The target is a bacterial carrier domain-containing protein, or possibly one domain of it, with the sequence: MTEFTIDDLRRIMRGSAGAEDGERLDGDALDADFADLGYDSLAVLEIHSQIENTFDLTLPDDALSRMRTPRETVSVVNACIGNTGEGE

The starting binder is an antibody Fv, a pair of heavy and light variable domains: VH: QVQLVQSGAEVKKPGSSVKVSCKASGGTFSNHIIHWVRQAPGQGLEWMGGILPVLDMTDYNQRFKGRVTITADESTSTAYMELSSLRSEDTAVYYCARLVFSGRPGMYFGYWGQGTLVTVSS VL: DIVMTQTPLSLSVTPGQPASISCRSSQSLVRYTGNNYLHWYLQKPGQSPQLLIYFGSNRASGVPDRFSGSGSGTDFTLKISRVEAEDVGVYYCMQGLQVPFTFGQGTKLEIK

Folding the sequences together gives this model.
């Protein structure tokens, strides 16, 4: 397992919907809700699913509620990766 | 197994509002989009909107935006669709549905409520 | 909006014979993952719609293997290898790629 980065998220967001939004993910946009970045509810669920599939993770049941922004998403995913590594 | 149970049929006058409920059971609720689809008598299916409850994210068909409000109550696992300024052409069966969602393994089931007939007449 | 066009709109089939329904979208329904965001539903008389096929070709749980879906991009086909009496109803394709989600006009299947 490696660190989940903002670039990893940019690639996933580029594939889900608003590709230009994923490429412009910087600064204040990292703290904007996905909805304000132009992502509909299906796109948000697809992003979370692609994170699980791409990194072979099972995110906690309450993870989605803590992933409102790109920055929060990166943080929650890395916390999940870290916990998995510690349990070994 | 997921079940979606809707509120009963309603008869409304033009200009009024209707609020239809959709209670989910047999699975998780908040992480799934609940969609609303209507069907006028003898006609096809028309998507109205949907909600992802955990984030309170709504998406609306622009044809209905301004008249449709979709909400959810996570504590009762119930979604609601309210249609305002009713007209006779709003007479239809209104369905809630959990449509197939592309990114979740094992979540490729289509679940539909039993439908709620709303009749708008003078 | 993505326009979904079904043909034929009505189909009358002798029991045991095959049936084929076409669905065309106004733009591609494939994402970079290779998935086609095209789904097929059957609405039997007096019932709610039920999912038959998701992502173009995958049968939903409990759907008999006489139903199959094929196609990619903008052109999709639902086939029933041997039509049975229980298959009567209206068949809809739906795109789930982008809001607003849209349905084809429906294809009514009847037994001749």
């Amino acid at each position: 397992m490696t660190e989940f980065t903002i670039d990893d998220l940019r690639r996933i967001m580029r594939g889900s919907a608003g590709a230009e939004d994923g490429e412009r993910l910087d600064g204040d946009a990292l703290d904007a809700d996905f909805a304000d970045l132009g992502y509909d509810s299906l796109a948000v669920l697809e992003i979370h699913s692609q994170i699980e599939n791409t990194f072979d993770l099972t995110l906690p049941d309450d993870a989605l509620s803590r992933m409102r922004t790109p920055r929060e998403t990166v943080s929650v995913v890395n916390a999940c990766i870290g916990n998995t590594g510690e349990g070994e | 197994q997921v079940q979606l149970v809707q509120s009963g049929a309603e008869v409304k006058k033009p200009g009024s509002s209707v609020k239809v409920s959709c209670k989910a059971s047999g699975g998780t609720f908040s992480n799934h989009i609940i969609h609303w689809v209507r069907q006028a008598p003898g006609q096809g299916l028309e998507w109205m909107g949907g909600i992802l409850p955990v984030l309170d994210m709504t998406d609306y068909n622009q044809r209905f935006k301004g008249r449709v409000t979709i909400t959810a109550d996570e504590s009762t696992s119930t979604a609601y669709m309210e249609l305002s300024s009713l007209r006779s052409e709003d007479t239809a069966v209104y369905y809630c549905a959990r449509l197939v969602f592309s990114g979740r393994p094992g979540m490729y089931f289509g679940y539909w409520g039993q439908g709620t007939l709303v009749t708008v007449s003078s | 909006d993505i326009v979904m066009t079904q043909t034929p709109l009505s189909l009358s089939v002798t029991p045991g014979q095959p049936a084929s329904i076409s669905c065309r979208s106004s733009q591609s329904l494939v994402r970079y993952t290779g998935n086609n965001y095209l789904h097929w539903y059957l609405q039997k008389p007096g019932q709610s719609p039920q999912l038959l096929i998701y992502f173009g070709s995958n049968r939903a749980s409990g759907v008999p293997d006489r139903f199959s879906g094929s196609g990619s991009g903008t052109d999709f086909t639902l086939k029933i290898s041997r039509v049975e009496a229980e298959d009567v109803g209206v068949y809809y394709c739906m795109q789930g790629l982008q809001v607003p989600f849209t349905f084809g006009q429906g294809t009514k299947l009847e037994i001749k």

Residues are numbered sequentially along each chain shown, not by an antibody scheme. The site centers on a helical stretch of the target that presents Ser41 and the hydrophobic Leu42, Val44 and Leu45, flanked by the acidic Asp40 and Glu46. The heavy chain covers much of this stretch and reaches target Leu64, Ser65 and Arg68, while the light chain meets target Gly15, Leu42 and Glu46. All structures and binding outcomes here come from computation, and none has been measured. Each design is made from and compared with the best one so far, called the parent.

The first design carries light Tyr32→Val, in CDR-L1, where the tyrosine rests against target Gly15. Computed binding is essentially unchanged. Valine only grazes target Arg14 and Gly15, which suggests that the tyrosine's contact brings little net benefit.

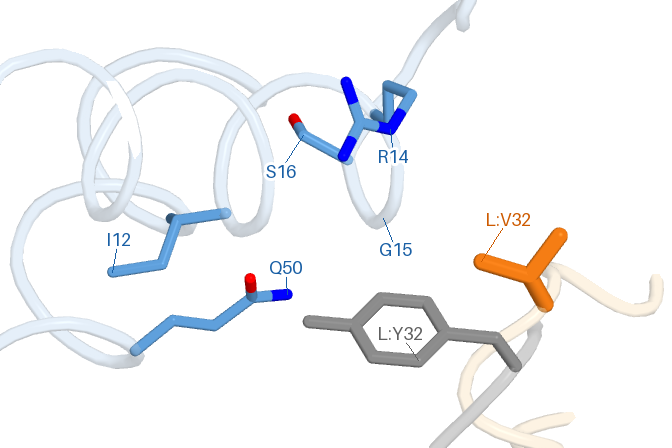
Light Tyr32→Val is shown near target Arg14, Gly15 and Ser16, with the old side chain gray, the new one orange and target residues blue. The close-ups each come from a single predicted structure, whose polar contacts are dashed; the text goes by what most predictions agree on, which may be fewer bonds.

Heavy Leu55→Ile + light Tyr37→Leu changes both chains. The leucine lies against target Ser65 and Arg68, and the tyrosine forms a hydrogen bond with target Glu46. Computed binding goes down, and the complex has no reliable predicted structure. Leucine cannot supply the tyrosine's hydrogen bond, and isoleucine branches closer to the backbone than the residue it replaces. Either mutation, or both, could be responsible.

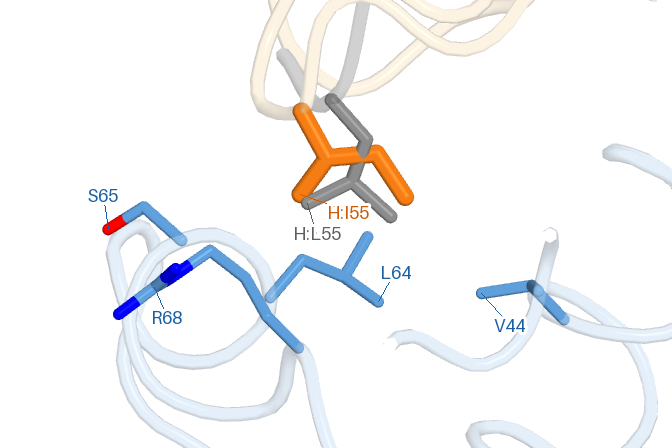
Heavy Leu55→Ile is shown with target Val44, Leu64, Ser65 and Arg68.

In heavy Asp59→Tyr, the original CDR-H2 aspartate hydrogen-bonds to both the side chain and the backbone of target Ser41, while sitting near the like charge of target Asp40. The predicted effect is strongly negative. The antibody can no longer be placed with confidence. Any relief from charge repulsion is probably outweighed by the loss of the carboxylate's hydrogen bonds or by the bulk of the ring.

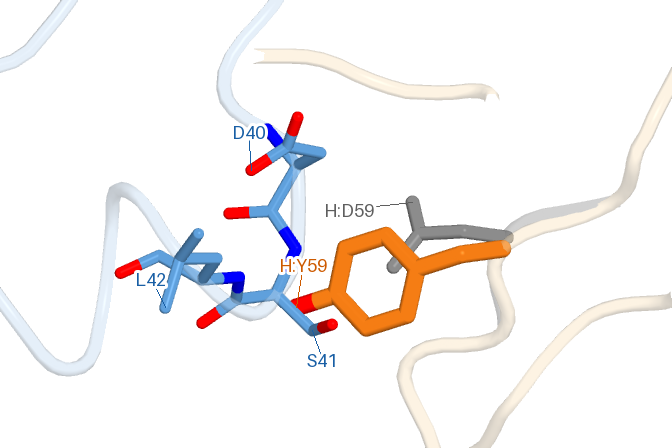
Heavy Asp59→Tyr is overlaid on the parent's pose beside target Asp40, Ser41 and Leu42.

The next design is heavy Asn31→Asp + heavy Phe101→Asn. The asparagine, in CDR-H1, brushes target Leu45, Asp61 and Leu64, and the phenylalanine, in CDR-H3, leans on target Leu45. Computed binding stays about level. Heavy Asp31 keeps faint contact with the two leucines, and heavy Asn101 just reaches target Leu45. Neither original side chain appears essential here, although opposing effects could cancel.

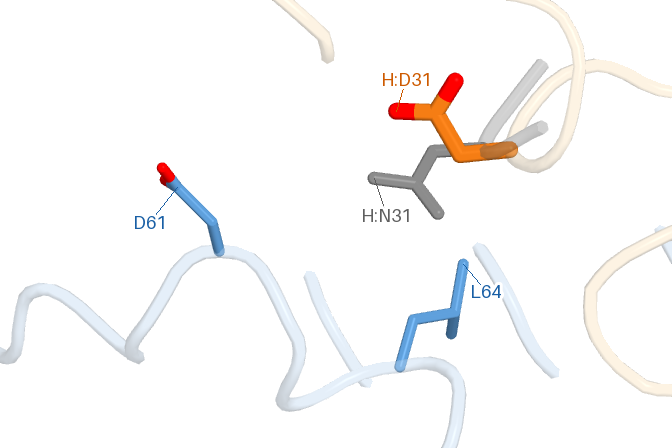
Heavy Asn31→Asp is shown with target Asp61 and Leu64.

Heavy Gly103→Ser + light Tyr32→Phe replaces a CDR-H3 glycine whose backbone hydrogen-bonds to target Ser49, along with the tyrosine on target Gly15. Computed binding goes up, and this design becomes the parent. The serine makes no lasting contact, whereas the phenylalanine lies against both target Arg14 and Gly15. A ring without its hydroxyl may settle more easily on this surface, but the pair alone cannot show which mutation matters.

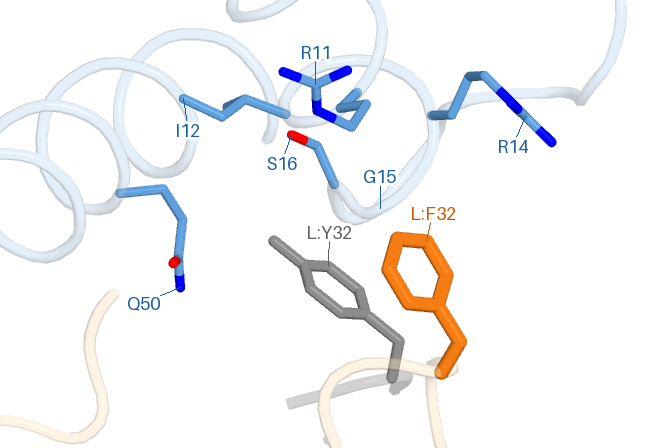
Light Tyr32→Phe is shown among target residues including Arg14, Gly15 and Ser16.

Heavy Phe101→Asp puts a small, charged side chain in place of the ring that meets target Leu45. The predicted effect is neutral, so the parent keeps its phenylalanine. Aspartate makes only glancing contact with target Leu42 and Leu45. As with asparagine at this position, the ring's packing seems dispensable.

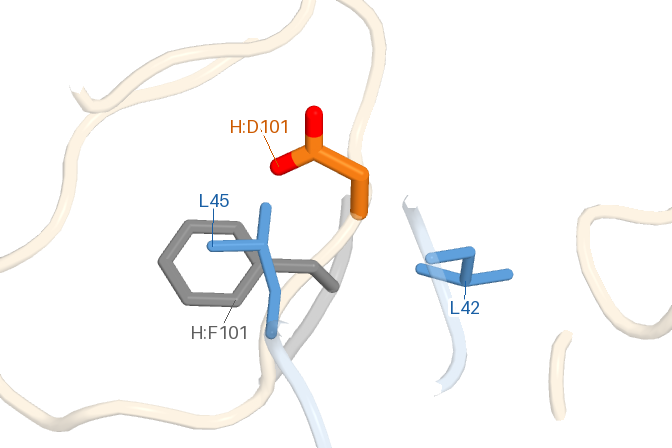
Heavy Phe101→Asp is shown with target Leu42 and Leu45.

In CDR-L3, light Val99→Phe enlarges a residue that sits against target Asp40. The predicted effect is positive, and the mutation is carried forward. Phenylalanine keeps that contact and extends to target Leu42, so the gain plausibly comes from covering more hydrophobic surface. The surroundings adjust as well: heavy Ile33 loses its packing against target Leu42, and heavy Asp59 lies close to target Asp40, as it does in the starting design.

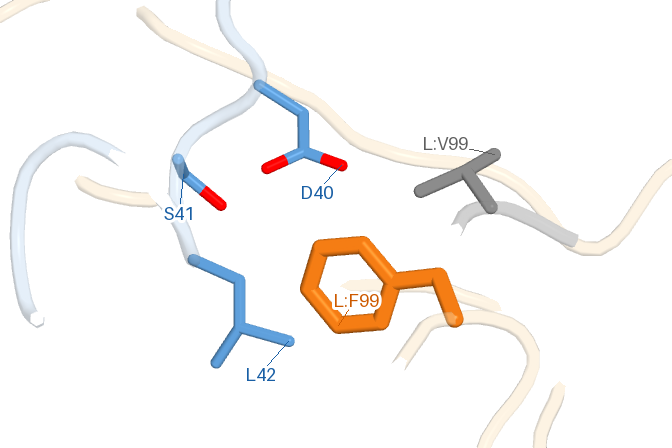
Light Val99→Phe is shown with target Asp40, Ser41 and Leu42.

Heavy Ile33→Leu exchanges one isomer for another at a CDR-H1 position touching target Leu45. Computed binding hardly moves, and isoleucine stays. Leucine makes the same contact, suggesting that the exact branching matters little here.

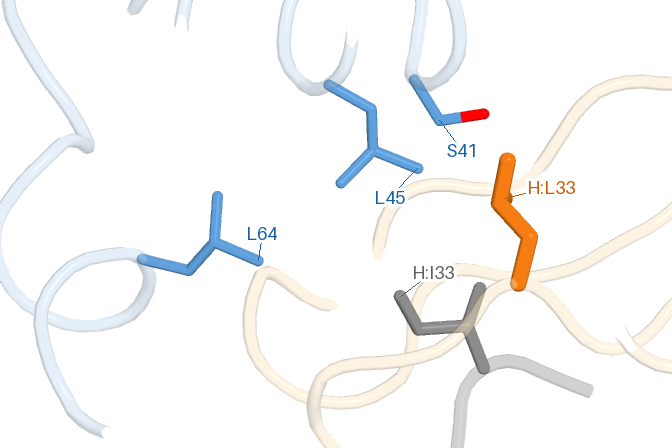
Heavy Ile33→Leu is shown with target Ser41, Leu45 and Leu64.

Heavy Leu52→Gln introduces an amide where a CDR-H2 leucine nestles against target Ser41 and Leu45. Computed binding goes down sharply. Glutamine touches and hydrogen-bonds to target Ser41 but gives up target Leu45, while heavy Leu55 picks up contacts with target Val44 and Leu64. The new hydrogen bond apparently does not repay the lost hydrophobic contact and the cost of taking an amide out of water.

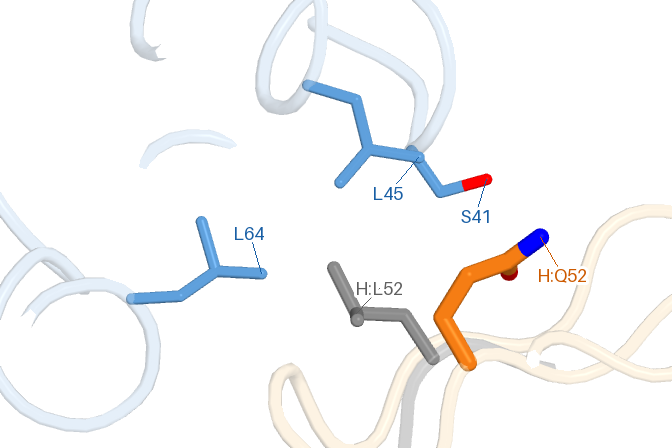
Heavy Leu52→Gln is shown with target Ser41, Leu45 and Leu64.

At the same position, heavy Leu52→Phe substitutes an aromatic ring for the leucine on target Ser41 and Leu45. Here the predicted effect is negative. The ring meets target Leu64 instead of those two residues; heavy Val54 loses its own contact with that leucine, and heavy Leu55 gains one with target Val44. Taken with the larger loss for glutamine, this suggests that the position needs both a nonpolar side chain and a shape like leucine's.

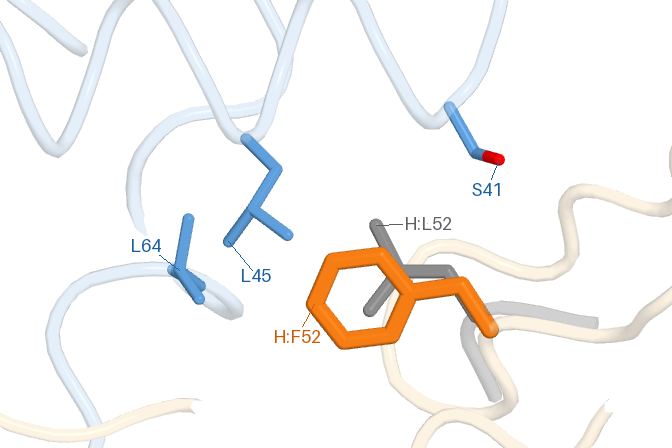
Heavy Leu52→Phe is shown with target Ser41, Leu45 and Leu64.

Heavy Asp59→Tyr + heavy Ser102→Gly alters the aspartate that hydrogen-bonds to target Ser41 and a CDR-H3 serine that skims target Ser49. Computed binding falls a long way, and no dependable pose emerges. Since the tyrosine alone causes a large loss in an earlier parent, it is the likely cause, and any flexibility added by the glycine does not make up for it.

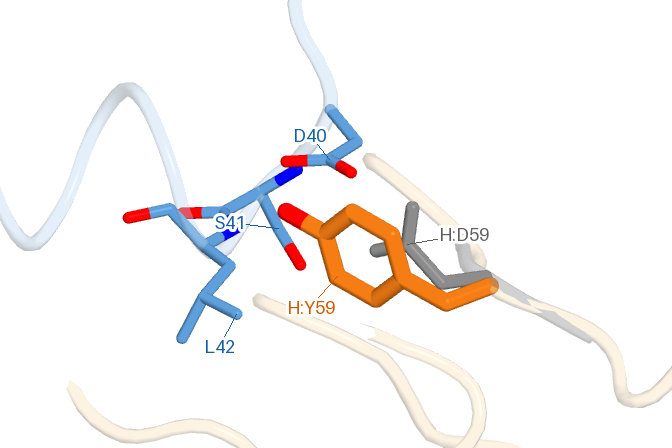
Heavy Asp59→Tyr is overlaid on the parent's pose with target Asp40, Ser41 and Leu42.

With heavy Ile33→Thr, the side chain against target Leu45 becomes smaller and more polar. There is no appreciable change in computed binding, and the parent stands. Threonine touches target Ser41 and Leu45 only lightly. A position that accepts both leucine and threonine probably contributes little through its packing, even beside the center of the site.

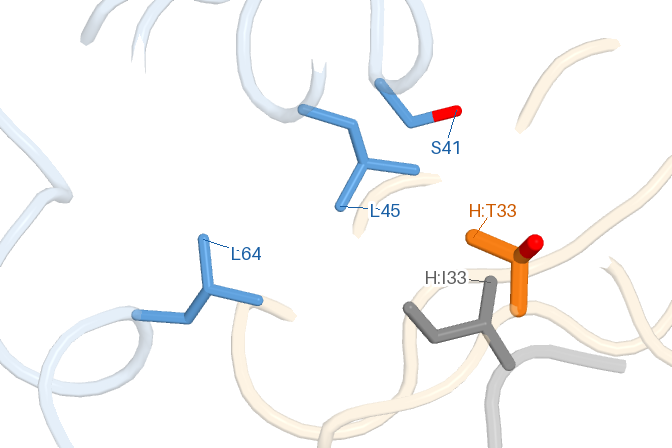
Heavy Ile33→Thr is shown with target Ser41, Leu45 and Leu64.

Heavy Ser103→Gly restores the starting residue where the serine, in the current parent, brushes target Ser49, Glu52 and Asn53. The predicted effect is negligible, and serine is retained. Glycine has only a faint contact with target Asn53. This reversal points to light Tyr32→Phe as the likelier source of the earlier paired gain, with the caution that the parent has since acquired light Phe99.

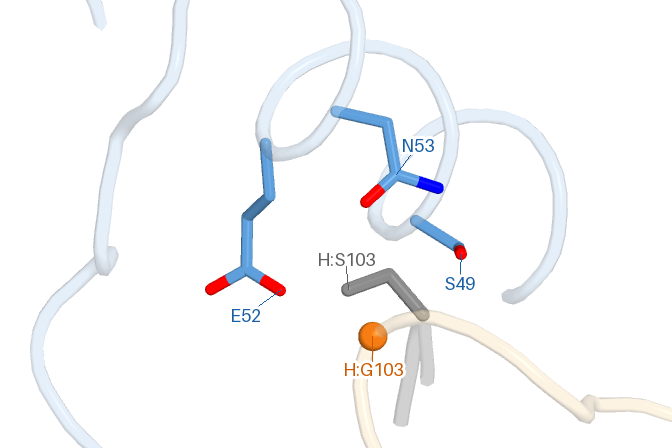
Heavy Ser103→Gly is shown with target Ser49, Glu52 and Asn53.

Heavy Leu55→Asp places an acid where the leucine lies along target Arg68 and hydrogen-bonds to it through the backbone. The result is a large drop in computed binding, with no trustworthy pose to inspect. A nearby arginine does not guarantee a salt bridge. Its long side chain also offers a nonpolar surface, which leucine probably uses and a short carboxylate cannot cover.

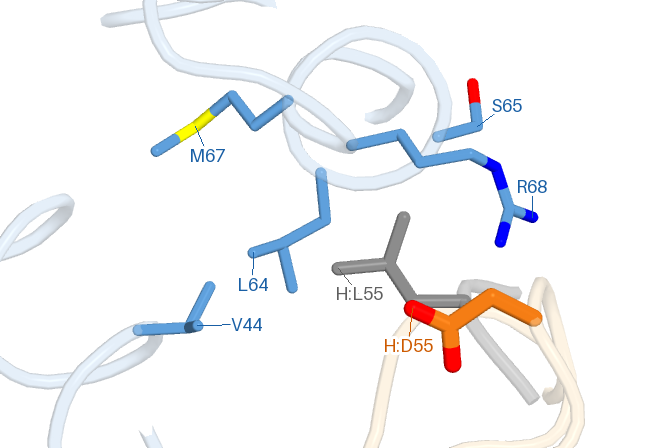
Heavy Leu55→Asp is overlaid on the parent's pose near target Val44, Leu64, Ser65 and Arg68.

Light Phe99→Asn trades the ring spanning target Asp40 and Leu42 for a small amide. Computed binding goes down. Asparagine scarcely reaches target Asp40, although heavy Ile33 regains target Leu42 and heavy Asp59 now presses against target Asp40. Both valine and asparagine fare worse than phenylalanine, consistent with a preference for a large hydrophobic side chain that reaches target Leu42.

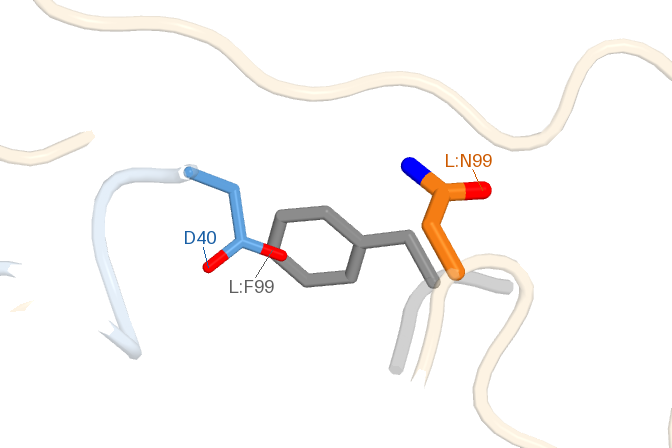
Light Phe99→Asn is shown beside target Asp40, with the parent overlaid on the new pose.

Heavy Phe101→Asp is now made in the parent carrying light Phe99, where the heavy-chain ring contacts target Leu45, His48 and Leu64. The predicted effect is positive, and the design becomes the parent. Aspartate has no persistent contact with the target, but heavy Asn31 gains packing against target Leu64. Removing the ring may let neighboring loops settle differently, though the contacts do not fully explain the gain. The same mutation is neutral without light Phe99, so its effect appears to depend on the background.

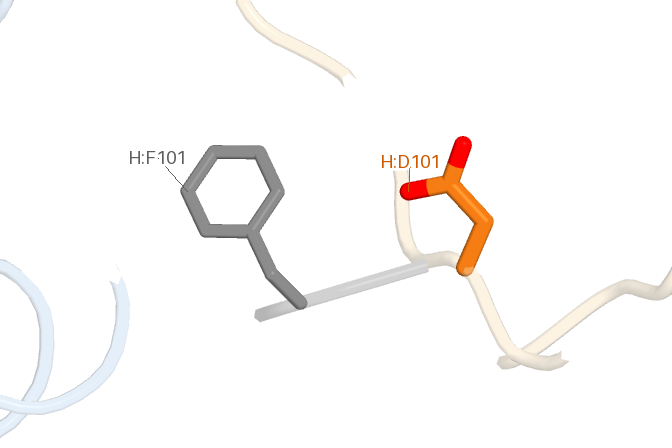
Heavy Phe101→Asp is shown with the parent overlaid on the new pose and no target residue near enough to draw.

Heavy Val54→Glu lengthens and charges a CDR-H2 residue that rests on target Leu64 and Ser65. Computed binding goes down steeply, and the arrangement of the complex becomes uncertain. A likely reason is that a carboxylate is costly to bury against a leucine, especially on a target with several acidic residues around the site.

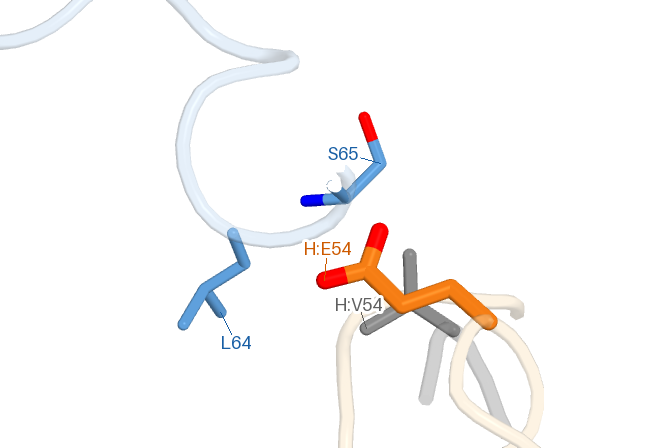
Heavy Val54→Glu is overlaid on the parent's pose with target Leu64 and Ser65.

The best design overall is heavy Phe101→Asp + heavy Gly103→Ser + light Tyr32→Phe + light Val99→Phe. Its computed binding is far above that of the start, and its interface is predicted with confidence. Its sequence is: VH: QVQLVQSGAEVKKPGSSVKVSCKASGGTFSNHIIHWVRQAPGQGLEWMGGILPVLDMTDYNQRFKGRVTITADESTSTAYMELSSLRSEDTAVYYCARLVDSSRPGMYFGYWGQGTLVTVSS VL: DIVMTQTPLSLSVTPGQPASISCRSSQSLVRFTGNNYLHWYLQKPGQSPQLLIYFGSNRASGVPDRFSGSGSGTDFTLKISRVEAEDVGVYYCMQGLQFPFTFGQGTKLEIK

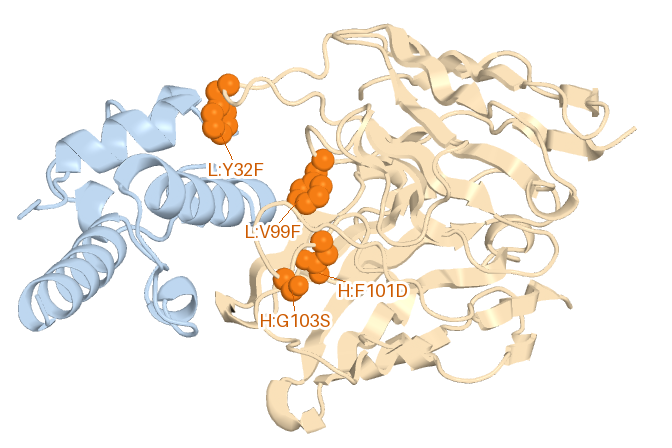
The whole final complex is shown with the target pale blue, the binder pale orange and the side chains that differ from the start as orange spheres.

Against this target, the predictions favor a binder anchored by CDR-H2, with aliphatic side chains at three positions: heavy Leu52 on target Ser41 and Leu45, heavy Val54 on target Leu64 and Ser65, and heavy Leu55 along target Arg68. They also favor a small hydrogen-bond acceptor for target Ser41, supplied by heavy Asp59 despite the nearby target Asp40. On the light chain, they prefer a large nonpolar ring at position 99, across target Asp40 and Leu42, and probably phenylalanine at position 32, over target Gly15.

Other contacts persist without being tested individually. Heavy Met57 covers target Ala35, Asp40, Ser41 and Val44, light Phe101 meets target Leu42, and light Tyr37 hydrogen-bonds to target Glu46. Heavy positions 33 and 103 tolerate the alternatives tried, and heavy position 101 needs no ring, with aspartate preferred once light Phe99 is present.

The predictions argue against acidic residues at heavy 54 and 55, a polar or aromatic replacement at heavy 52, tyrosine at heavy 59 and a small side chain at light 99. Where hydrophobic packing in CDR-H2 already fits, they favor keeping it over trading it for a possible hydrogen bond or salt bridge.